# Substitutions in a minibinder against a bacterial hemerythrin-like domain-containing protein

Target, a bacterial hemerythrin-like domain-containing protein: MDPAQRTAFEAYLARVQAQRAELREAVAAVDEALARPLGTARWRERVHTALVELEHDLRDHVELTEGEDGLFETVLAEDTRLSPAVEQQRHEHDELGQRVAGSLATLEAVVPPEALPAFREELTTLVGDLVRHRQRVNDLIYEAFSVDLGGQG

Starting binder: MSKKDDEEYIVIIISPKGVKIKKAKKSELSPDIEGHSDFDPKELVEIAFQIFEFLKENGVKKVDNKVLFKIALLLAFNDKFIIKKIPISDEEEE

Predicted structure:
């Protein structure tokens, strides 16, 4: 590997590692904000701040996976039988992105007090779905690449 | 479905026979092999190179830059893994 290729590879890994850490932290920040007492201006402010960061970090995640020369192209080049699993992840990206954006819009339009418990429950479900999505991406990488590393067992 | 101690790990075992990568549940791991570490990007690349060179030195077929990239992706996309490097000269158990 020549020095320029190594430098680009290191930069890519740095971006992947940073993005995954930021997404994990953003999901945790939403979860922590949701655990606080309802009905305070601080609750709304903390949830909004966490969701803004989550929206940004989810966008970066989508680019790293679906973008040109991203994870999903690499997975499909390795094993075309994983196409349904990759398609499922693309679908989840669209749904999760729409739910984050919708939740931000709802917060900015001022959630009525009577709707707040249901809104918190929706966000709690979203956090769970993000955790499961992350695990499915991990499983996809493992399934695509573990065979080439000499392990059948 | 247990949500408590069924977290999965990627275990990388480096030995003279080769590199083995597998998924294992926390309950299947010995207490001495636990956790993961947050490697910085240069450490990730260095670990991937060590595994890549090990594969080449031990005659694993089709070891090229794609294998290096796959190793690095496995490490970077999984935040729960165990890396165990077994020195040939002083640690020959487990």

All structures and changes in binding described here were predicted by computation, and none was confirmed by measurement.

Trial 1. Binding after p.Leu74Trp was predicted to be about the same as for the starting design. On the binder's second helix, leucine lay against target Ile141, Tyr142 and Phe145, and tryptophan met the same three residues. This hydrophobic patch apparently accepted a larger side chain without rewarding it. The starting design remained the current lead.

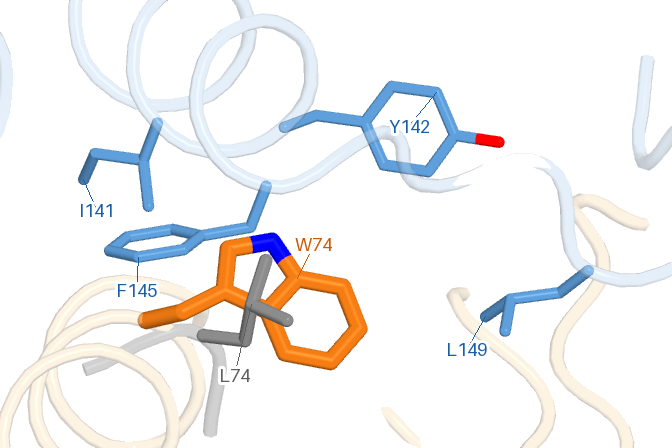
The p.Leu74Trp substitution beside target Ile141, Tyr142, Phe145 and Leu149, with the old side chain gray, the new one orange and target residues blue. Throughout, dashed lines are the polar contacts of just the one model drawn; the text goes by what most predictions agree on, which may be fewer bonds.

Trial 2. The p.Leu44Tyr variant's predicted affinity was roughly maintained. Leucine and tyrosine, on the binder's first helix, both rested against target Gln17. A backbone hydrogen bond to that glutamine passed from binder Phe39 to Pro41, suggesting an even exchange of contacts. Leu44 was kept.

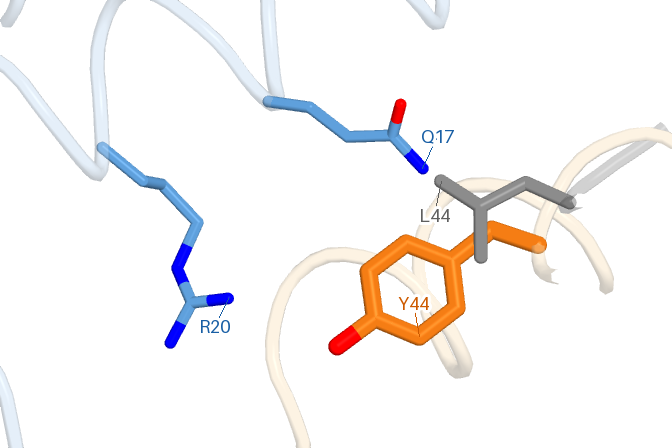
The p.Leu44Tyr substitution with target Gln17 and Arg20.

Trial 3. Following p.Val45Ile and p.Asn78Phe, the binder was predicted to bind far more strongly. In the first helix, valine had touched only target Glu10, whereas isoleucine also reached Arg6, Phe9 and Leu13. In the loop after the second helix, asparagine had grazed target Asn138, whereas phenylalanine lay against both Asn138 and Tyr142. Each plausibly buried more nonpolar surface, but their contributions could not be separated. This variant became the current lead.

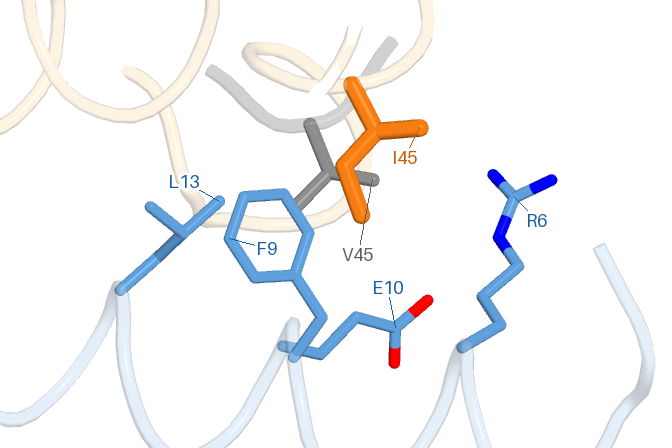
The p.Val45Ile substitution with target Arg6, Phe9, Glu10 and Leu13.

Trial 4. Edited by p.Ala76Asn, the binder was expected to bind less strongly than the current lead. Alanine, in the second helix, had fitted against target Leu13 and Gln17. Asparagine gained a hydrogen bond to Gln17 but lost Leu13. The new bond probably did not repay the cost of putting a larger, polar group in a snug site, and Ala76 stayed.

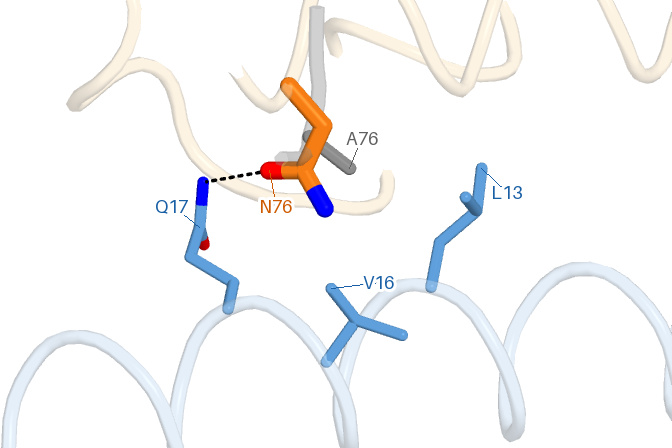
The p.Ala76Asn substitution with target Leu13, Val16 and Gln17.

Trial 5. With p.Leu73Met, predicted affinity improved greatly over the current lead. Leucine, in the second helix, had contacted target Tyr12, Val16, Leu71 and Phe145. Methionine kept Tyr12 and Phe145 and traded the two aliphatic partners for Phe9, so its flexible, sulfur-containing chain may have suited the aromatic cluster better. Elsewhere, binder Ile21 gained a backbone-to-backbone hydrogen bond with target Val147. The substitution was carried forward.

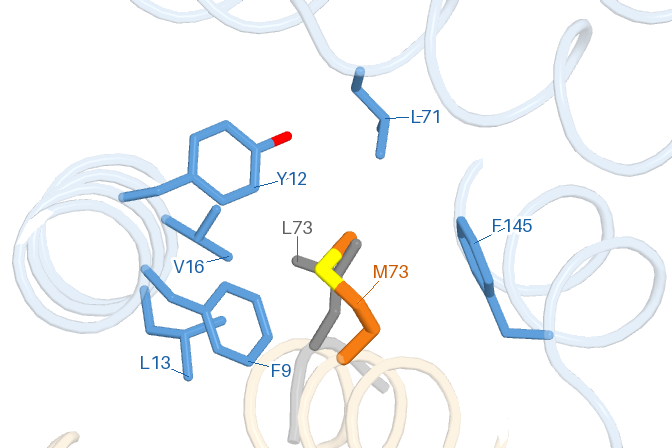
The p.Leu73Met substitution with target Phe9, Tyr12, Leu13, Val16, Leu71 and Phe145.

Trial 6. As for p.Lys20Arg with p.Lys70Glu, predicted binding suffered badly. Position 20, on the binder's second strand, only brushed the target with either side chain. Lys70, on the second helix, had formed a salt bridge with target Glu78 and leaned on Phe145 and Val147. Glutamate lost those contacts and set two negative charges close together. The binder shifted, and its Ile21 came away from target Val147. Charge reversal was the likelier cause, though it was not tested alone. Both substitutions were dropped.

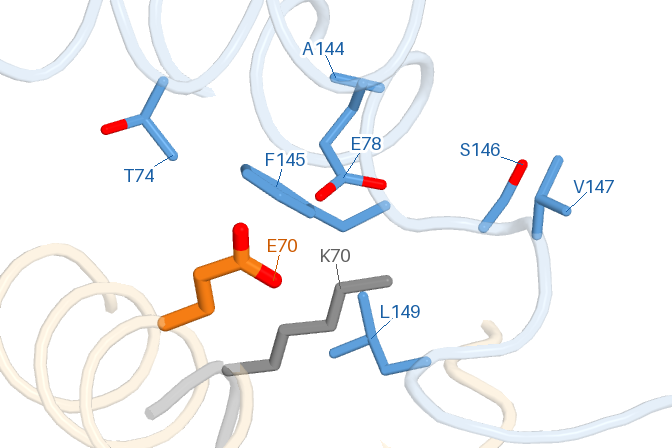
The p.Lys70Glu substitution with nearby target residues, including Glu78, Phe145 and Val147.

Trial 7. Binding after p.Lys61Met was predicted to be much weaker. This loop lysine had scarcely reached target Leu149, and methionine settled against it, a seemingly good hydrophobic match. However, binder Ile21 lost its backbone bond and side-chain contact with target Val147, and binder Met73 left target Phe9. Those losses may have outweighed the local gain, though why they arose was unclear. Lys61 was retained.

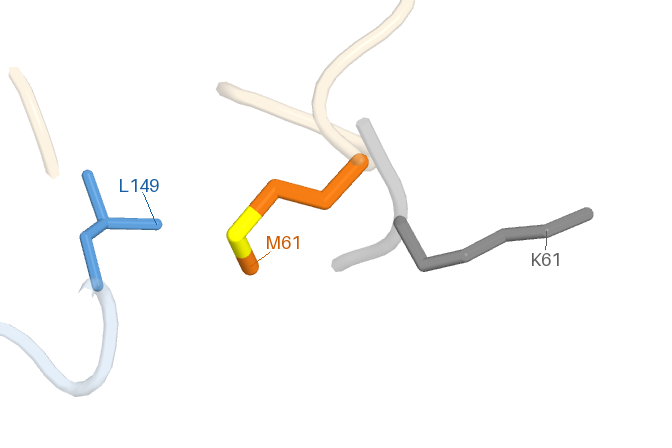
The p.Lys61Met substitution with target Leu149.

Trial 8. The predicted affinity of the variant carrying p.Glu46Met and p.Asp79Tyr decreased sharply. Glu46, in the first helix, had made only marginal contact with target Arg6, while Asp79, in a loop, had formed salt bridges with target Arg24 and Arg134. The variant could not be placed reliably on the target, so its contacts were unknown. Removing the charge that paired with two arginines was a plausible but unproven explanation. The current lead stood.

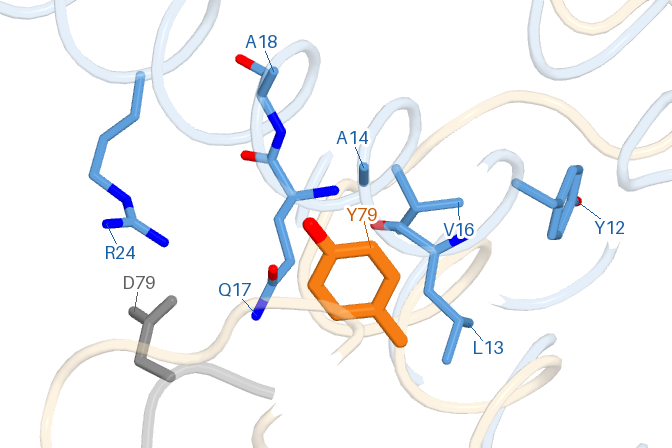
The p.Asp79Tyr substitution, with the variant laid onto the earlier design's pose, and target residues including Val16, Gln17 and Arg24.

Trial 9. Following p.Ile21Thr and p.Glu94Gln, the binder was predicted to bind more strongly. On the second strand, threonine preserved isoleucine's backbone hydrogen bonds to target Tyr142 and Val147 and its side-chain contact with Val147. Its hydroxyl added hydrogen bonds to Tyr142 and the Val147 backbone. Terminal residue 94 had no stable target contact in either form, so threonine was the probable, though not isolated, source of the gain. Both substitutions entered the current lead.

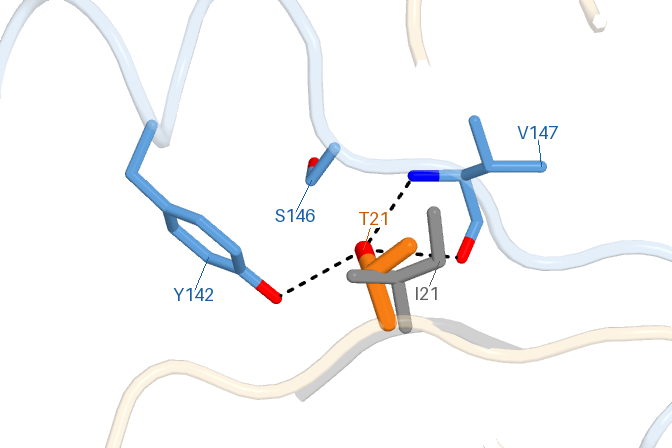
The p.Ile21Thr substitution with target Tyr142, Ser146 and Val147.

Trial 10. Edited by p.Glu7Lys, the binder was expected to bind about as strongly as before. Glutamate, in a loop near the binder's amino terminus, had barely reached target Arg24, and lysine placed a like charge near it. A flexible, peripheral position presumably softened the repulsion. Glu7 was kept.

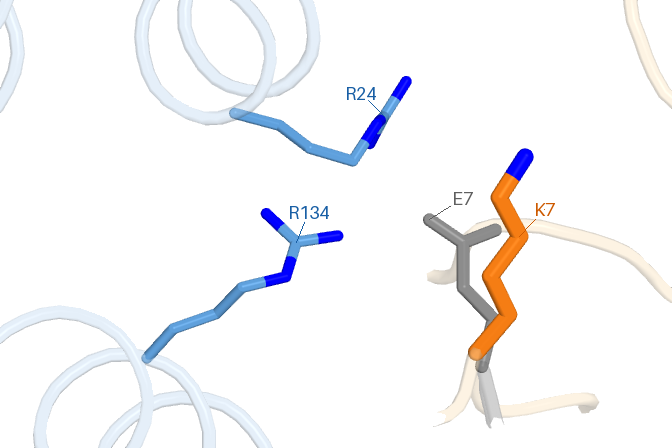
The p.Glu7Lys substitution with target Arg24 and Arg134.

Trial 11. With p.Lys23Trp, predicted affinity stayed near that of the current lead. On the second strand, lysine had paired with target Asp139 and rested on Tyr142. Tryptophan kept only the Tyr142 contact. Either the salt bridge contributed little or the broad ring compensated for it. The substitution was not adopted.

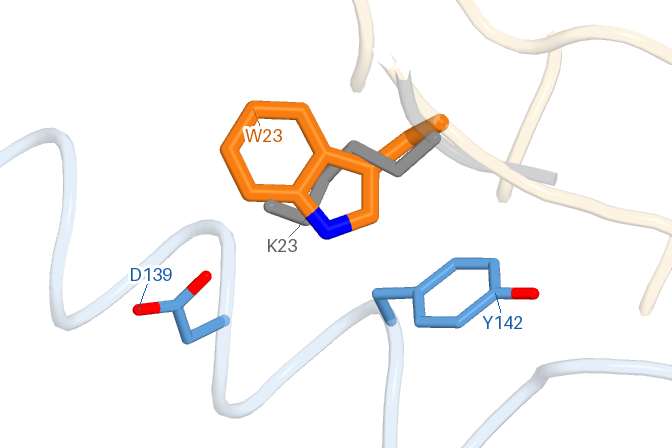
The p.Lys23Trp substitution with target Asp139 and Tyr142.

Trial 12. As for p.Phe69Leu with p.Phe77Arg, both in the second helix, predicted binding was essentially unaffected. Phe69 had touched target Phe9, Thr74 and Phe145, while leucine touched Met1 and Phe9. Phe77 had lain against target Val16, Arg20, Leu71 and Ile141. Arginine kept Val16, Ile141 and a backbone hydrogen bond to Arg20, and added hydrogen bonds to Gln19 and Asn138. Its long stem and polar tip may together have made up for the ring. The current lead was unchanged.

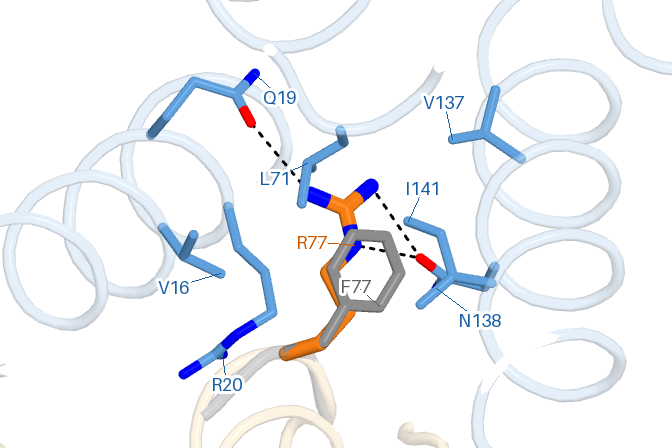
The p.Phe77Arg substitution with target Val16, Gln19, Arg20, Leu71, Val137, Asn138 and Ile141.

Trial 13. Binding after p.Lys22Gln and p.Phe69Leu was predicted to be about the same. Position 22, on the second strand, only skimmed target Tyr142 before and after. Leu69 again held target Phe9 while giving up Thr74 and Phe145. Together with the previous trial, this suggested that position 69 did not need an aromatic ring. Neither substitution was kept.

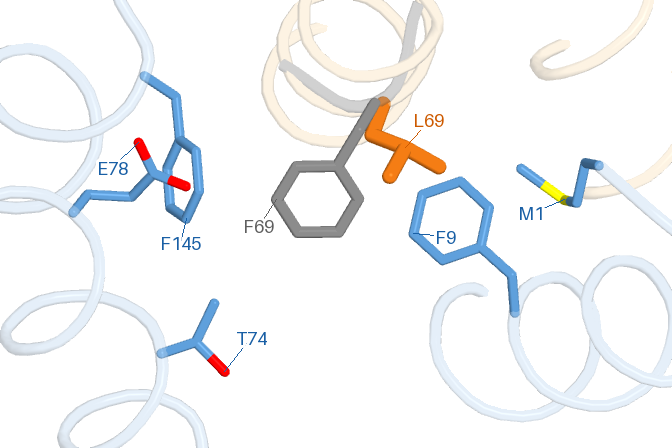
The p.Phe69Leu substitution with target Met1, Phe9, Thr74, Glu78 and Phe145.

Trial 14. The predicted affinity of the variant carrying p.Lys25Arg and p.Phe78Arg decreased. On the second strand, position 25 lost a faint contact with target Gln135. Arg78 kept phenylalanine's contact with target Asn138 and gained a salt bridge to Asp139, but left Tyr142. Binder Thr21 also lost a hydrogen bond to that tyrosine. Covering Tyr142 seemed more valuable than the new charge pair, although the two substitutions were not separated. Both were discarded.

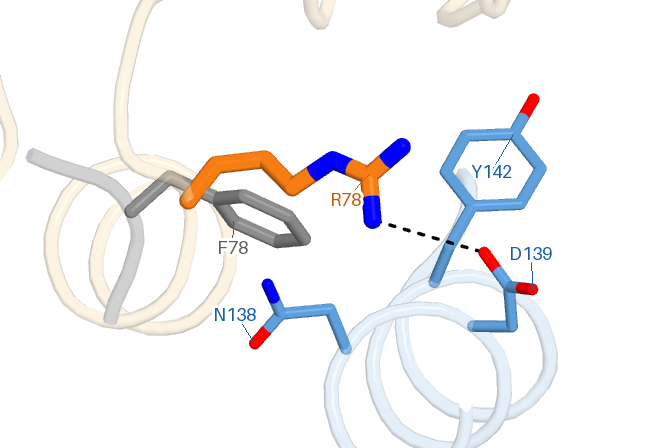
The p.Phe78Arg substitution with target Asn138, Asp139 and Tyr142.

Trial 15. Following p.Lys62Trp, the binder was predicted to bind more weakly. The loop lysine had just brushed target Leu149, and tryptophan found no lasting partner. Elsewhere, binder Val19 lost side-chain contact with target Leu149, and binder Thr21 lost a hydrogen bond to target Tyr142. The bulky ring may have disturbed the neighboring strand indirectly. Lys62 stayed.

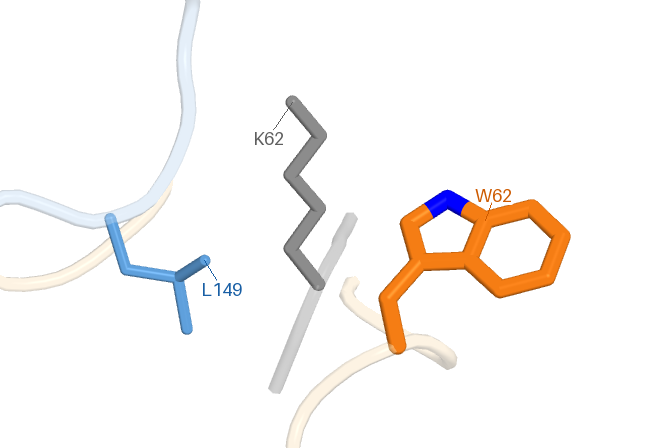
The p.Lys62Trp substitution with target Leu149.

Trial 16. Edited by p.Thr21Leu and p.Lys66Arg, the binder was expected to bind far less strongly. In the second helix, Arg66 turned lysine's slight contact with target Glu78 into a salt bridge. Leu21 lay against target Tyr142, Ser146 and Leu149 but lost both hydroxyl bonds and all contact with Val147. Binder Val19 also lost its backbone pairing with target Leu149. Unlike isoleucine and threonine, leucine is not branched at the beta carbon, and it may have fitted the paired strands poorly, though it was not tested alone. Neither substitution was adopted.

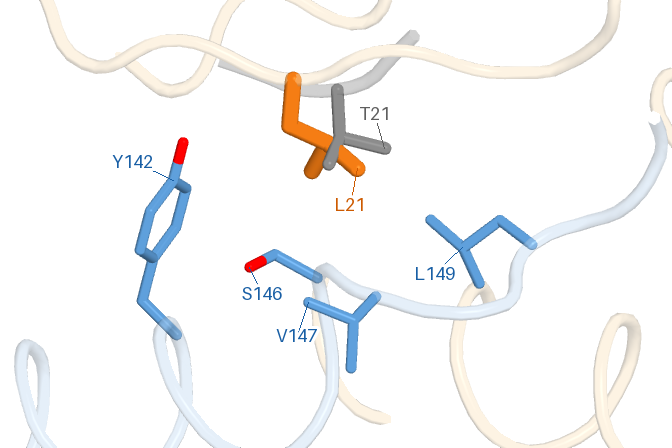
The p.Thr21Leu substitution with target Tyr142, Ser146, Val147 and Leu149.

The best design overall came from trial 9. It carried p.Ile21Thr, p.Val45Ile, p.Leu73Met, p.Asn78Phe and p.Glu94Gln, and was predicted to bind far more strongly than the starting binder.

Final binder: MSKKDDEEYIVIIISPKGVKTKKAKKSELSPDIEGHSDFDPKELIEIAFQIFEFLKENGVKKVDNKVLFKIAMLLAFFDKFIIKKIPISDEEEQ

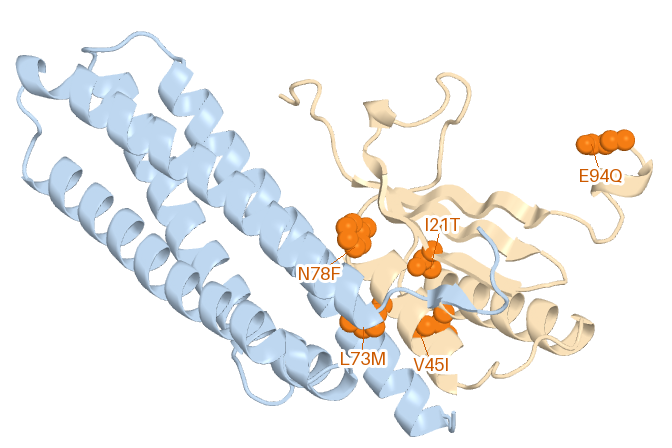
The final complex, with the target pale blue, the binder pale orange and side chains that differ from the start shown as orange spheres.

The predictions favored nonpolar cover for the target's helices: binder Ile45 against target Phe9 and Leu13, flexible Met73 among target Phe9, Tyr12 and Phe145, small Ala76 against target Leu13, and aromatic Phe78 on target Tyr142. Binder positions 69, 74 and 77 also contributed to this surface but tolerated the alternatives tried.

They also favored backbone pairing of binder Val19 and Thr21 with target Leu149 and Val147, with a beta-branched residue, preferably one bearing a hydroxyl, at position 21. The charges that seemed worth preserving were binder Lys70 opposite target Glu78 and binder Asp79 opposite target Arg24, although that evidence came from paired substitutions.

The predictions argued against a larger polar residue at binder position 76, hydrophobic replacements for loop lysines 61 and 62, and any new contact gained at the expense of the strand pairing or the cover over target Tyr142.